The starting design was an antibody Fv set against an NTF2 domain-containing protein from Mortierellaceae.

Target: MLHAQIAAGFSQTYFDIVKNDSNPKDFTNFYRADSLLNVNAKPVAGVDNICKELAGVYSSMRLLNTVTLSQPSEKDILVVVAGRSEKISGDETLSVSHTFLLKSIDGTKDFYVLNHVMAYKDL

Starting Fv: VH: EVKLLESGPGLVQPSQTLSLTCTVSGFYSFSTELSWVRQPPGKGLEWIAAIILDVIKEYNSALKSRLSINRDTSKSQVFLKMNSLQTEDTAIYFCTRSGEGSVLGYWGPGTMVTVSS VL: DIQMTQSPPSLSASLGDKVTITCQASQDISKYLAWYQQKPGKAPRQLIRYASKLQLGTPSRFSGSGSGRDFSFSISNVASEDIASYYCLQYDDPYTFGAGTKLEIK

Computed backbone of the complex, before any changes:
Amino acid sequence: MLHAQIAAGFSQTYFDIVKNDSNPKDFTNFYRADSLLNVNAKPVAGVDNICKELAGVYSSMRLLNTVTLSQPSEKDILVVVAGRSEKISGDETLSVSHTFLLKSIDGTKDFYVLNHVMAYKDL
Amino acid sequence: EVKLLESGPGLVQPSQTLSLTCTVSGFYSFSTELSWVRQPPGKGLEWIAAIILDVIKEYNSALKSRLSINRDTSKSQVFLKMNSLQTEDTAIYFCTRSGEGSVLGYWGPGTMVTVSS
Amino acid sequence: DIQMTQSPPSLSASLGDKVTITCQASQDISKYLAWYQQKPGKAPRQLIRYASKLQLGTPSRFSGSGSGRDFSFSISNVASEDIASYYCLQYDDPYTFGAGTKLEIK
Repeated sequence: MLHAQIAAGFSQTYFDIVKNDSNPKDFTNFYRADSLLNVNAKPVAGVDNICKELAGVYSSMRLLNTVTLSQPSEKDILVVVAGRSEKISGDETLSVSHTFLLKSIDGTKDFYVLNHVMAYKDL
Repeated sequence: EVKLLESGPGLVQPSQTLSLTCTVSGFYSFSTELSWVRQPPGKGLEWIAAIILDVIKEYNSALKSRLSINRDTSKSQVFLKMNSLQTEDTAIYFCTRSGEGSVLGYWGPGTMVTVSS
Repeated sequence: DIQMTQSPPSLSASLGDKVTITCQASQDISKYLAWYQQKPGKAPRQLIRYASKLQLGTPSRFSGSGSGRDFSFSISNVASEDIASYYCLQYDDPYTFGAGTKLEIK
């Protein structure tokens, strides 16, 4: 199914960046001015603000693995990622969930992240 | 700036396999789609194949059994192969790219392929 | 496959005229339709996406409309540089060009 292949490619590309680099600039091409991020109920808007927040969160932990699921909605794709990470400052693993709404640009196969919800328990 | 350049054999014989290469600058790895479109002399445009992410491949259903599209991102190249060429496959073959607010919005100059015995 | 029926196959117009080209899809394609201009010996140029959204650099005298199965493309104040062939493209699943319309100026 096309939506599942796109979601897998997105997830691989996105989380390869998370594993290898936490530079805010590496995330700018995924988000637009109308994108919204929510991290543990903290809303963040604006591409620069979103990318800085993500780089900070991702640098505080080490990504171990992910499992990706997806569901199509018209031309858009809802992507749910269940991740496991390890806190840099400790020895505990964390469950980090992500929900991405990939918005199709005018019905094309060109996508950006319109909504991104990230949740994890900060101990 | 996005630039696309096709290369191919020019003249080929019936029953042979066509191999086309598109060299791409400004290639974007997430969701960027590359397509091949052909135009027989004096006729209209025909989309033939597309590739997204190296692995998502779509083909014109009438041609699918003869087509293969592949990408080498390390060389910024996309390849099209078409088996069992016939004279009606004579056309200009264009490489084209979507993205950045366009659908098939960036085009190479095209390469002419003539299938003749 | 989605079929696209474009008409007319050719047009002859005077400078300053308004001309209209139509495309009909064999099924509902929402607004996933683009329009292209191709001058002789050149690659196509996208003018319009999403039925009515002008690409950057497209003159405002070009317009598009429609949704579902029926789409129109118009040129107001036809100019000599508009001598070209025009194509619609459905991009709902996966891609189909219309047969094209050749515009000539008298």

Numbering is sequential along each chain; H: and L: mark heavy and light chain residues, and target residues have no prefix. Structures and outcomes alike were computed, so every effect on binding is a prediction.

The heavy chain lay along the target's helices, with H:F30 against F10, F30 and F111, H:L53 on G9, and H:I56 on Q5 and I6. Both chains held the loop from I105 to D110: H:S31 and H:E100 hydrogen-bonded to D110, and salt bridges joined H:E58 to K109 and L:R49 and L:K53 to D106. Nearby, L:D92 paired with K75. Each candidate was built on the best design so far, its parent.

## Candidate 1

The predicted effect of H:F30Y, L:Y32D and L:Y91Q was much weaker binding. No reliable pose emerged. Plausibly, the new hydroxyl suited the aromatic cluster poorly, or the loop missed the tyrosines that had covered D106 and G107.

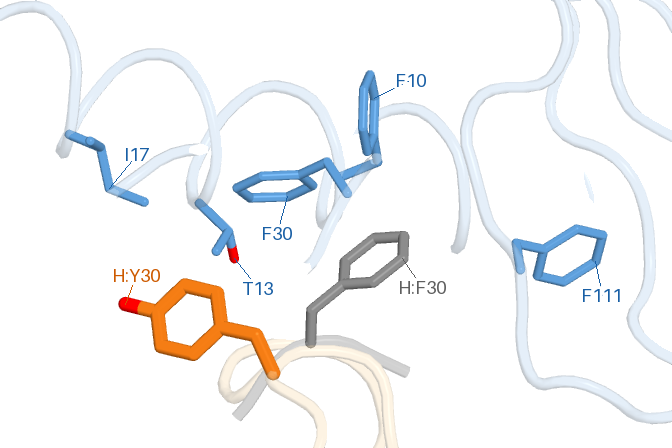
H:F30Y near F10, F30 and F111, with the old side chain gray, the new orange and target residues blue. In every panel, a dashed line is a polar contact in that particular model; the discussion ignores those that don't recur across predictions.

## Candidate 2

Owing to H:Y28S and H:I56V, the predicted complex weakened. Serine only grazed N29, where tyrosine had packed, and valine lay against L2 and Q5 instead of Q5 and I6. Either shortening could have mattered.

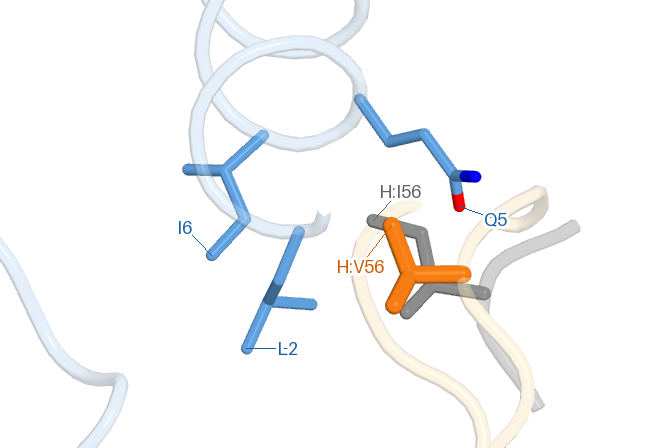
H:I56V beside L2, Q5 and I6.

## Candidate 3

When H:V103Q and L:K53Y were modeled, the complex was greatly destabilized, and its arrangement became uncertain. Tyrosine could not replace the lysine's salt bridge to D106, while glutamine put a longer, polar group near T108.

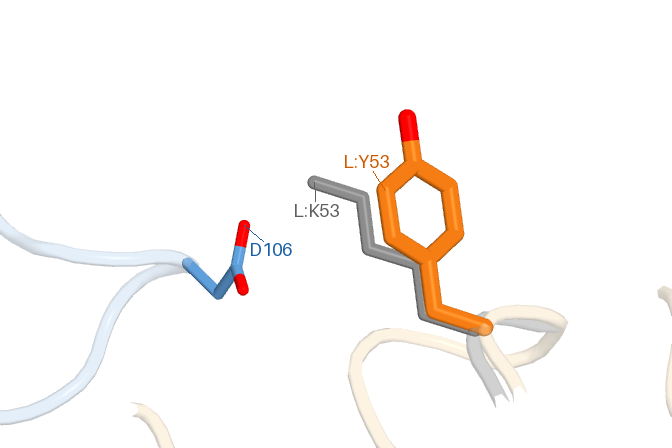
L:K53Y near D106, with the variant laid onto the parent's pose.

## Candidate 4

H:Y28V, H:E58N and L:R49Y together were expected to weaken binding sharply. The Fv found no convincing placement. The charges that had paired with K109 and D106 were gone, as was the ring on N29.

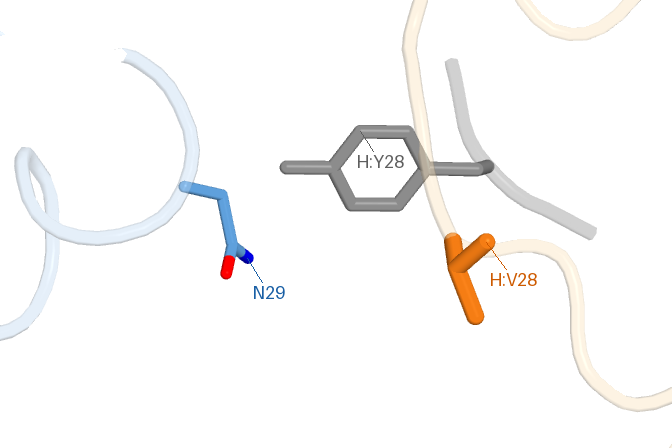
H:Y28V near N29, superposed on the parent's pose.

## Candidate 5

With H:S31K and H:E33W, the modeled complex weakened. The pose shifted, and lysine traded serine's bond to D110 for the N29 backbone and F111, coming close to the like charge of R32. Tryptophan only brushed K109 and D110, while H:I52 and H:E58 lost K109.

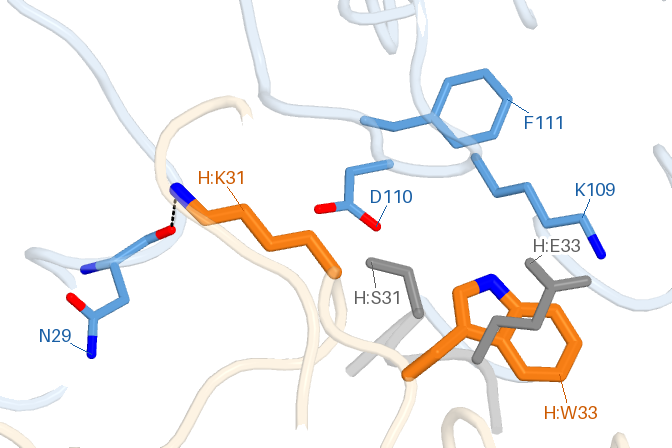
H:S31K and H:E33W among N29, K109, D110 and F111.

## Candidate 6

Modeling H:G101F and L:Y91E destabilized the complex severely, leaving no trustworthy pose. L:Y91 had bonded to the D106 backbone and covered G107 and T108. An acid there may have repelled D106, and phenylalanine may have crowded D110.

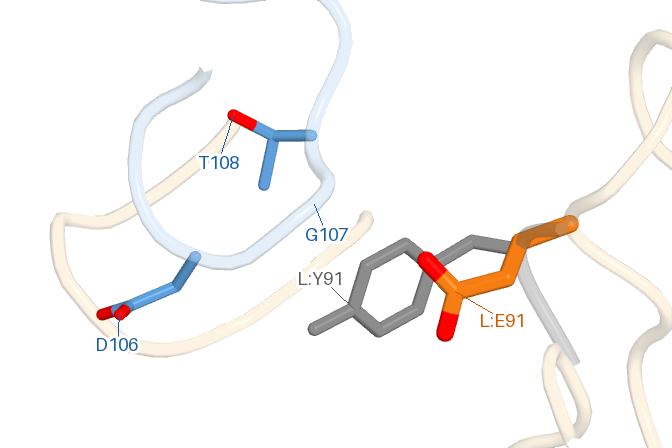
L:Y91E beside D106, G107 and T108.

## Candidate 7

The computed result of H:E58I, L:Y50R, L:Y91W and L:D92T was far weaker binding. With no dependable pose, the cause stayed unresolved, but the acids serving K109 and K75 had been removed and two tyrosines contacting D106 replaced.

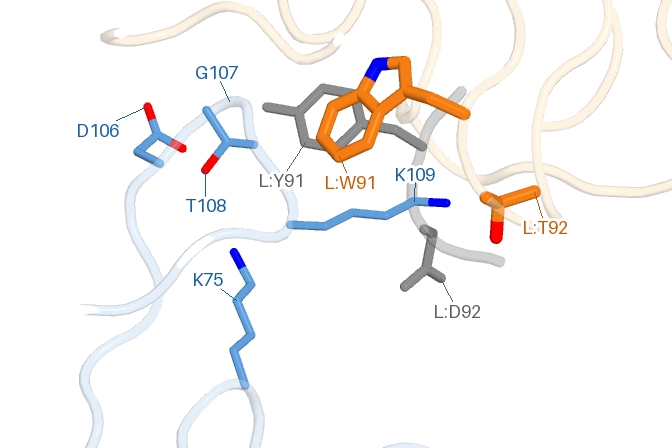
L:Y91W and L:D92T near K75 and the D106 to K109 loop.

## Candidate 8

Owing to H:T32Q, H:I56V and H:V103A, the predicted complex strengthened. Valine again settled on L2 and Q5, and H:L53 gained packing on I6. H:Q32 had no lasting target contact and H:A103 only skimmed T108, like their predecessors. Since H:I56V had also appeared in a weaker candidate, it could not take the credit alone. All three changes were carried forward.

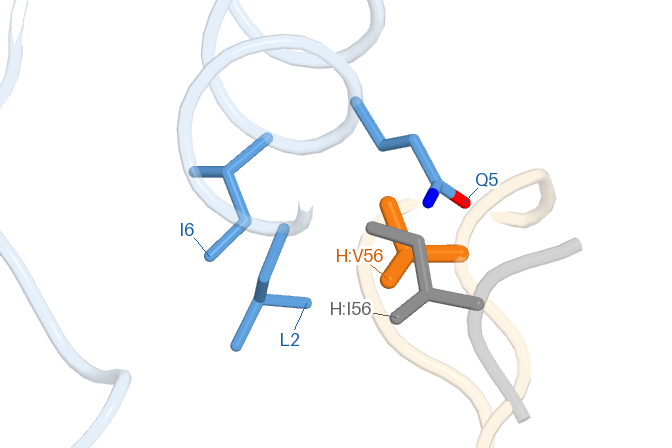
H:I56V against L2, Q5 and I6.

## Candidate 9

When H:Y28F, H:V55I, L:R49W and L:D92E were modeled, the complex was strongly destabilized. No pose could be trusted. Three changes were conservative, but tryptophan removed the arginine's salt bridge to D106, making it the chief suspect.

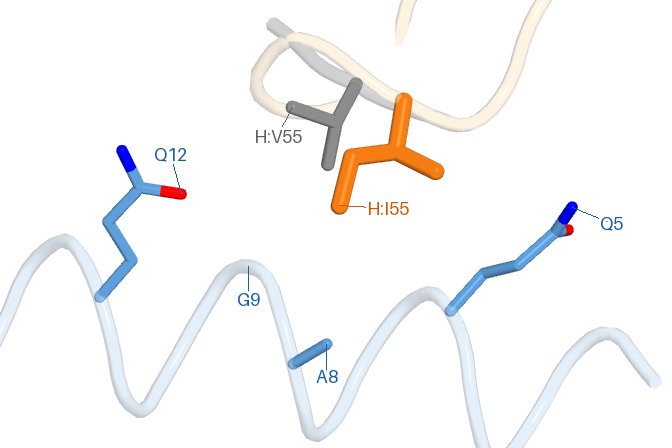
H:V55I near Q5, A8, G9 and Q12.

## Candidate 10

The predicted effect of H:Y28S and H:V55T was much stronger binding. Serine grazed N29, and threonine brushed G9 where valine had brushed Q5. H:S31 gained a bond to the F111 backbone, although L:Y32, L:Y50 and L:K53 lost interactions with D106. Unlike in candidate 2, the parent's H:Y28 had no steady contact to give up, which perhaps made serine affordable. This became the parent.

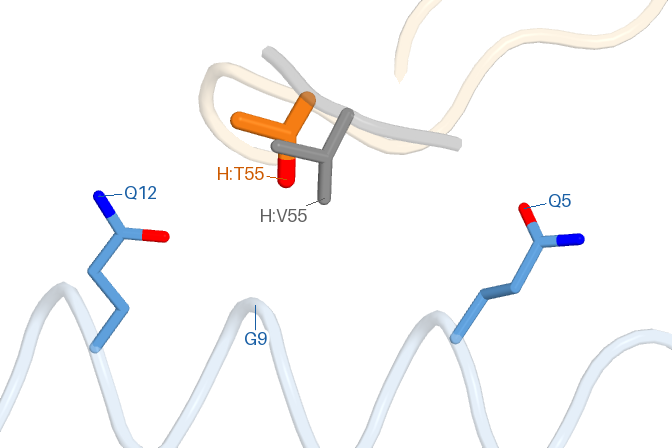
H:V55T beside Q5, G9 and Q12.

## Candidate 11

With H:L53A, H:V56I and H:E100R, the computed complex weakened greatly. Alanine lost leucine's packing on G9 and F10, probably leaving a gap, and isoleucine moved from I6 toward M1. Arginine kept the backbone bond to D110, but H:S29, H:F30 and H:S31 lost contacts with D110, Y112 and F111, respectively.

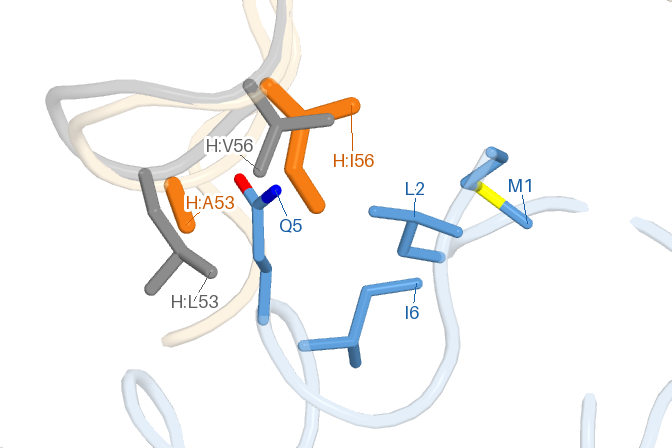
H:V56I and H:L53A near M1, L2, Q5 and I6, with the parent laid onto the new pose.

## Candidate 12

Modeling H:E33D, H:L53Q, H:T55A and H:E100H left the complex far less stable, without a credible pose. Glutamine made the contact with G9 and F10 polar, and aspartate had less reach toward K109, though neither change was tested alone.

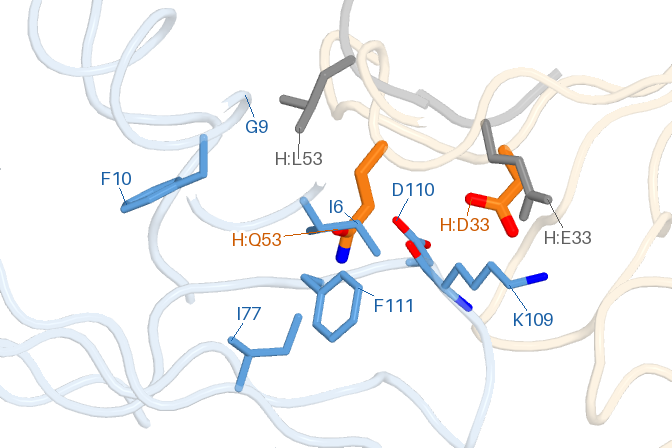
H:L53Q and H:E33D near G9, F10 and K109, overlaid on the parent's pose.

## Candidate 13

H:L34V, H:D54E, L:Q55E and L:P94S were expected to strengthen binding. Their own contacts explained little: H:E54 just reached T13, L:S94 grazed K109 as proline had, and the others made no steady contact. The gain may have been indirect, as the H:S28 backbone bonded to R32, and H:S29 packed on D110. H:S98 also bonded to D110, while H:E100 let go of it. All four changes were kept.

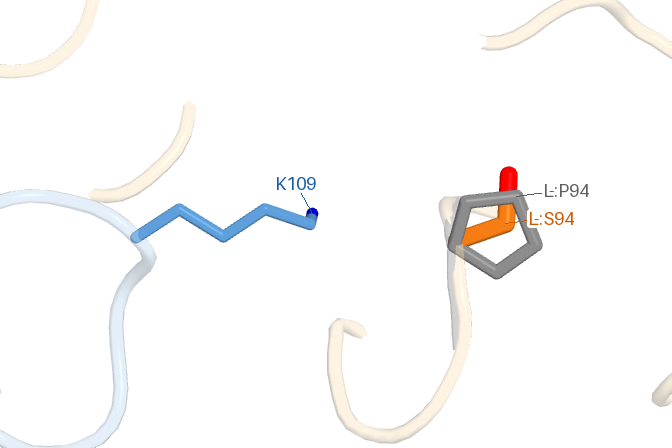
L:P94S next to K109.

## Candidate 14

Owing to H:S29R and H:E100D, the predicted complex weakened. New salt bridges linked arginine to D110 and aspartate to R32, but each also sat near a like charge, R32 and D110 respectively. H:F30 lost L102 and Y112, and H:S28 lost R32. Added charge seemed a poor trade for close fit.

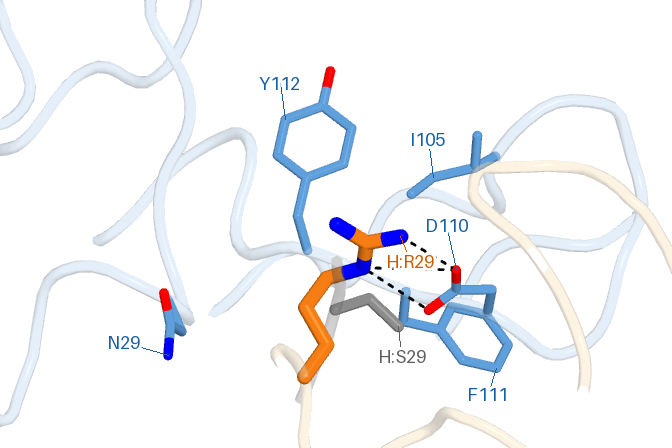
H:S29R among N29, I105, D110, F111 and Y112.

## Candidate 15

When H:S98R, H:G99Y, L:Y32H and L:D92Q were modeled, the complex was heavily destabilized. Arginine formed a salt bridge with D110, but H:Y99 lost glycine's backbone bond to it, and H:S29 disengaged too. Histidine bonded to the D106 backbone instead of packing on K75 and G107, and glutamine gave up both the salt bridge and the backbone bond to K75.

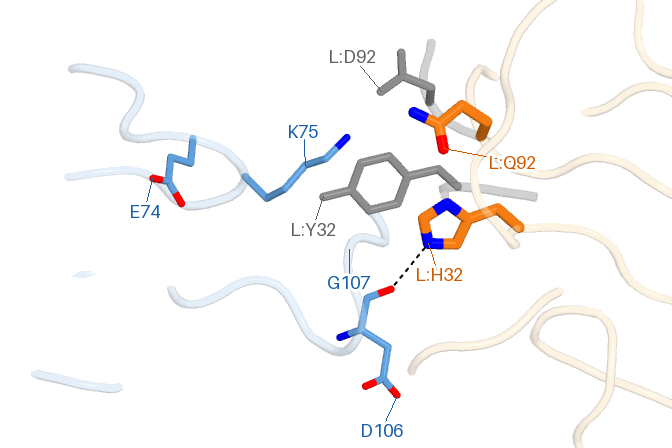
L:Y32H and L:D92Q near E74, K75, D106 and G107.

## Candidate 16

The expected effect of H:E54P and L:S94P was weaker binding. The prolines grazed T13 and K109 as their predecessors had, yet the contacts gained in candidate 13 disappeared and H:E100 returned to D110. Proline's constraint on either loop may have altered the seating.

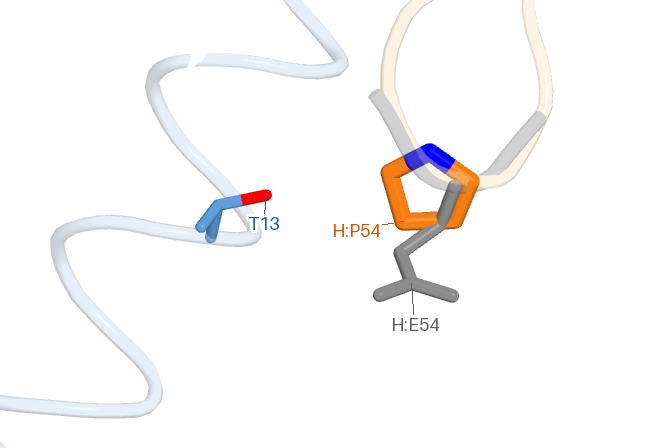
H:E54P beside T13.

## Candidate 17

With H:F30K and H:S31F, the modeled complex weakened greatly. Lysine kept only the target's F30 from the hydrophobic cluster. The new phenylalanine took over F10, L102 and F111, but forfeited serine's bonds to the K109 and F111 backbones. Moving the ring one position apparently could not replace the original pairing.

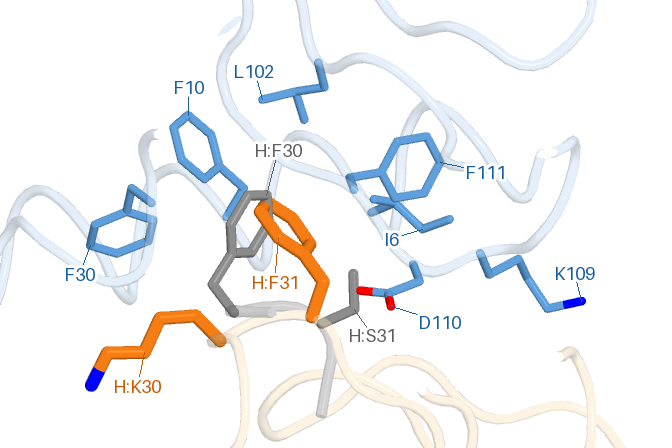
H:F30K and H:S31F near F10, F30, L102, K109 and F111.

## What this target wants

Candidate 13 was the best overall, with a confidently modeled interface and predicted binding far stronger than at the start. It carried H:Y28S, H:T32Q, H:L34V, H:D54E, H:V55T, H:I56V, H:V103A, L:Q55E and L:P94S.

Final Fv: VH: EVKLLESGPGLVQPSQTLSLTCTVSGFSSFSQEVSWVRQPPGKGLEWIAAIILETVKEYNSALKSRLSINRDTSKSQVFLKMNSLQTEDTAIYFCTRSGEGSALGYWGPGTMVTVSS VL: DIQMTQSPPSLSASLGDKVTITCQASQDISKYLAWYQQKPGKAPRQLIRYASKLELGTPSRFSGSGSGRDFSFSISNVASEDIASYYCLQYDDSYTFGAGTKLEIK

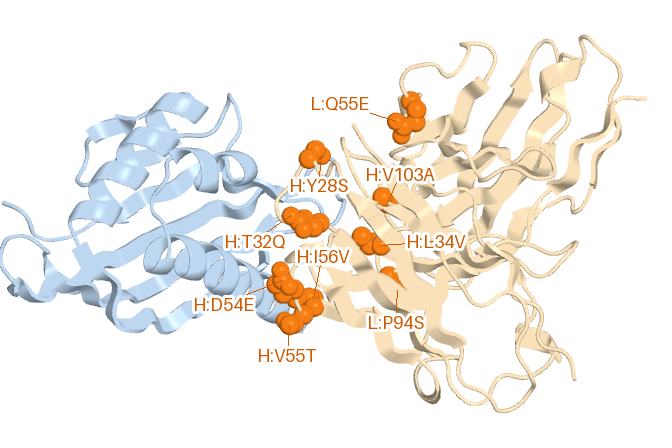
The final complex, with the target pale blue, the binder pale orange and side chains that differ from the start as orange spheres.

The predictions favored a hydrophobic anchor: phenylalanine at H:30 against F10, F30, L102, F111 and Y112, supported by H:L53 and H:V56 along the first helix. Around it they favored small residues, with H:S28 bonding to R32, H:S31 to the K109 and F111 backbones, and H:S29, H:S98 and H:G99 to D110. Complementary charges completed the interface: H:E33 and H:E58 for K109, L:R49 for D106 and L:D92 for K75. Tyrosines were retained at L:32 and L:91.

They disfavored bulky or basic replacements for the small residues around D110, polar groups at the anchor, a shorter or polar H:53, loss of those charge pairs, and prolines at H:54 and L:94 together. Every change came with others, so these preferences remain inferences from combinations.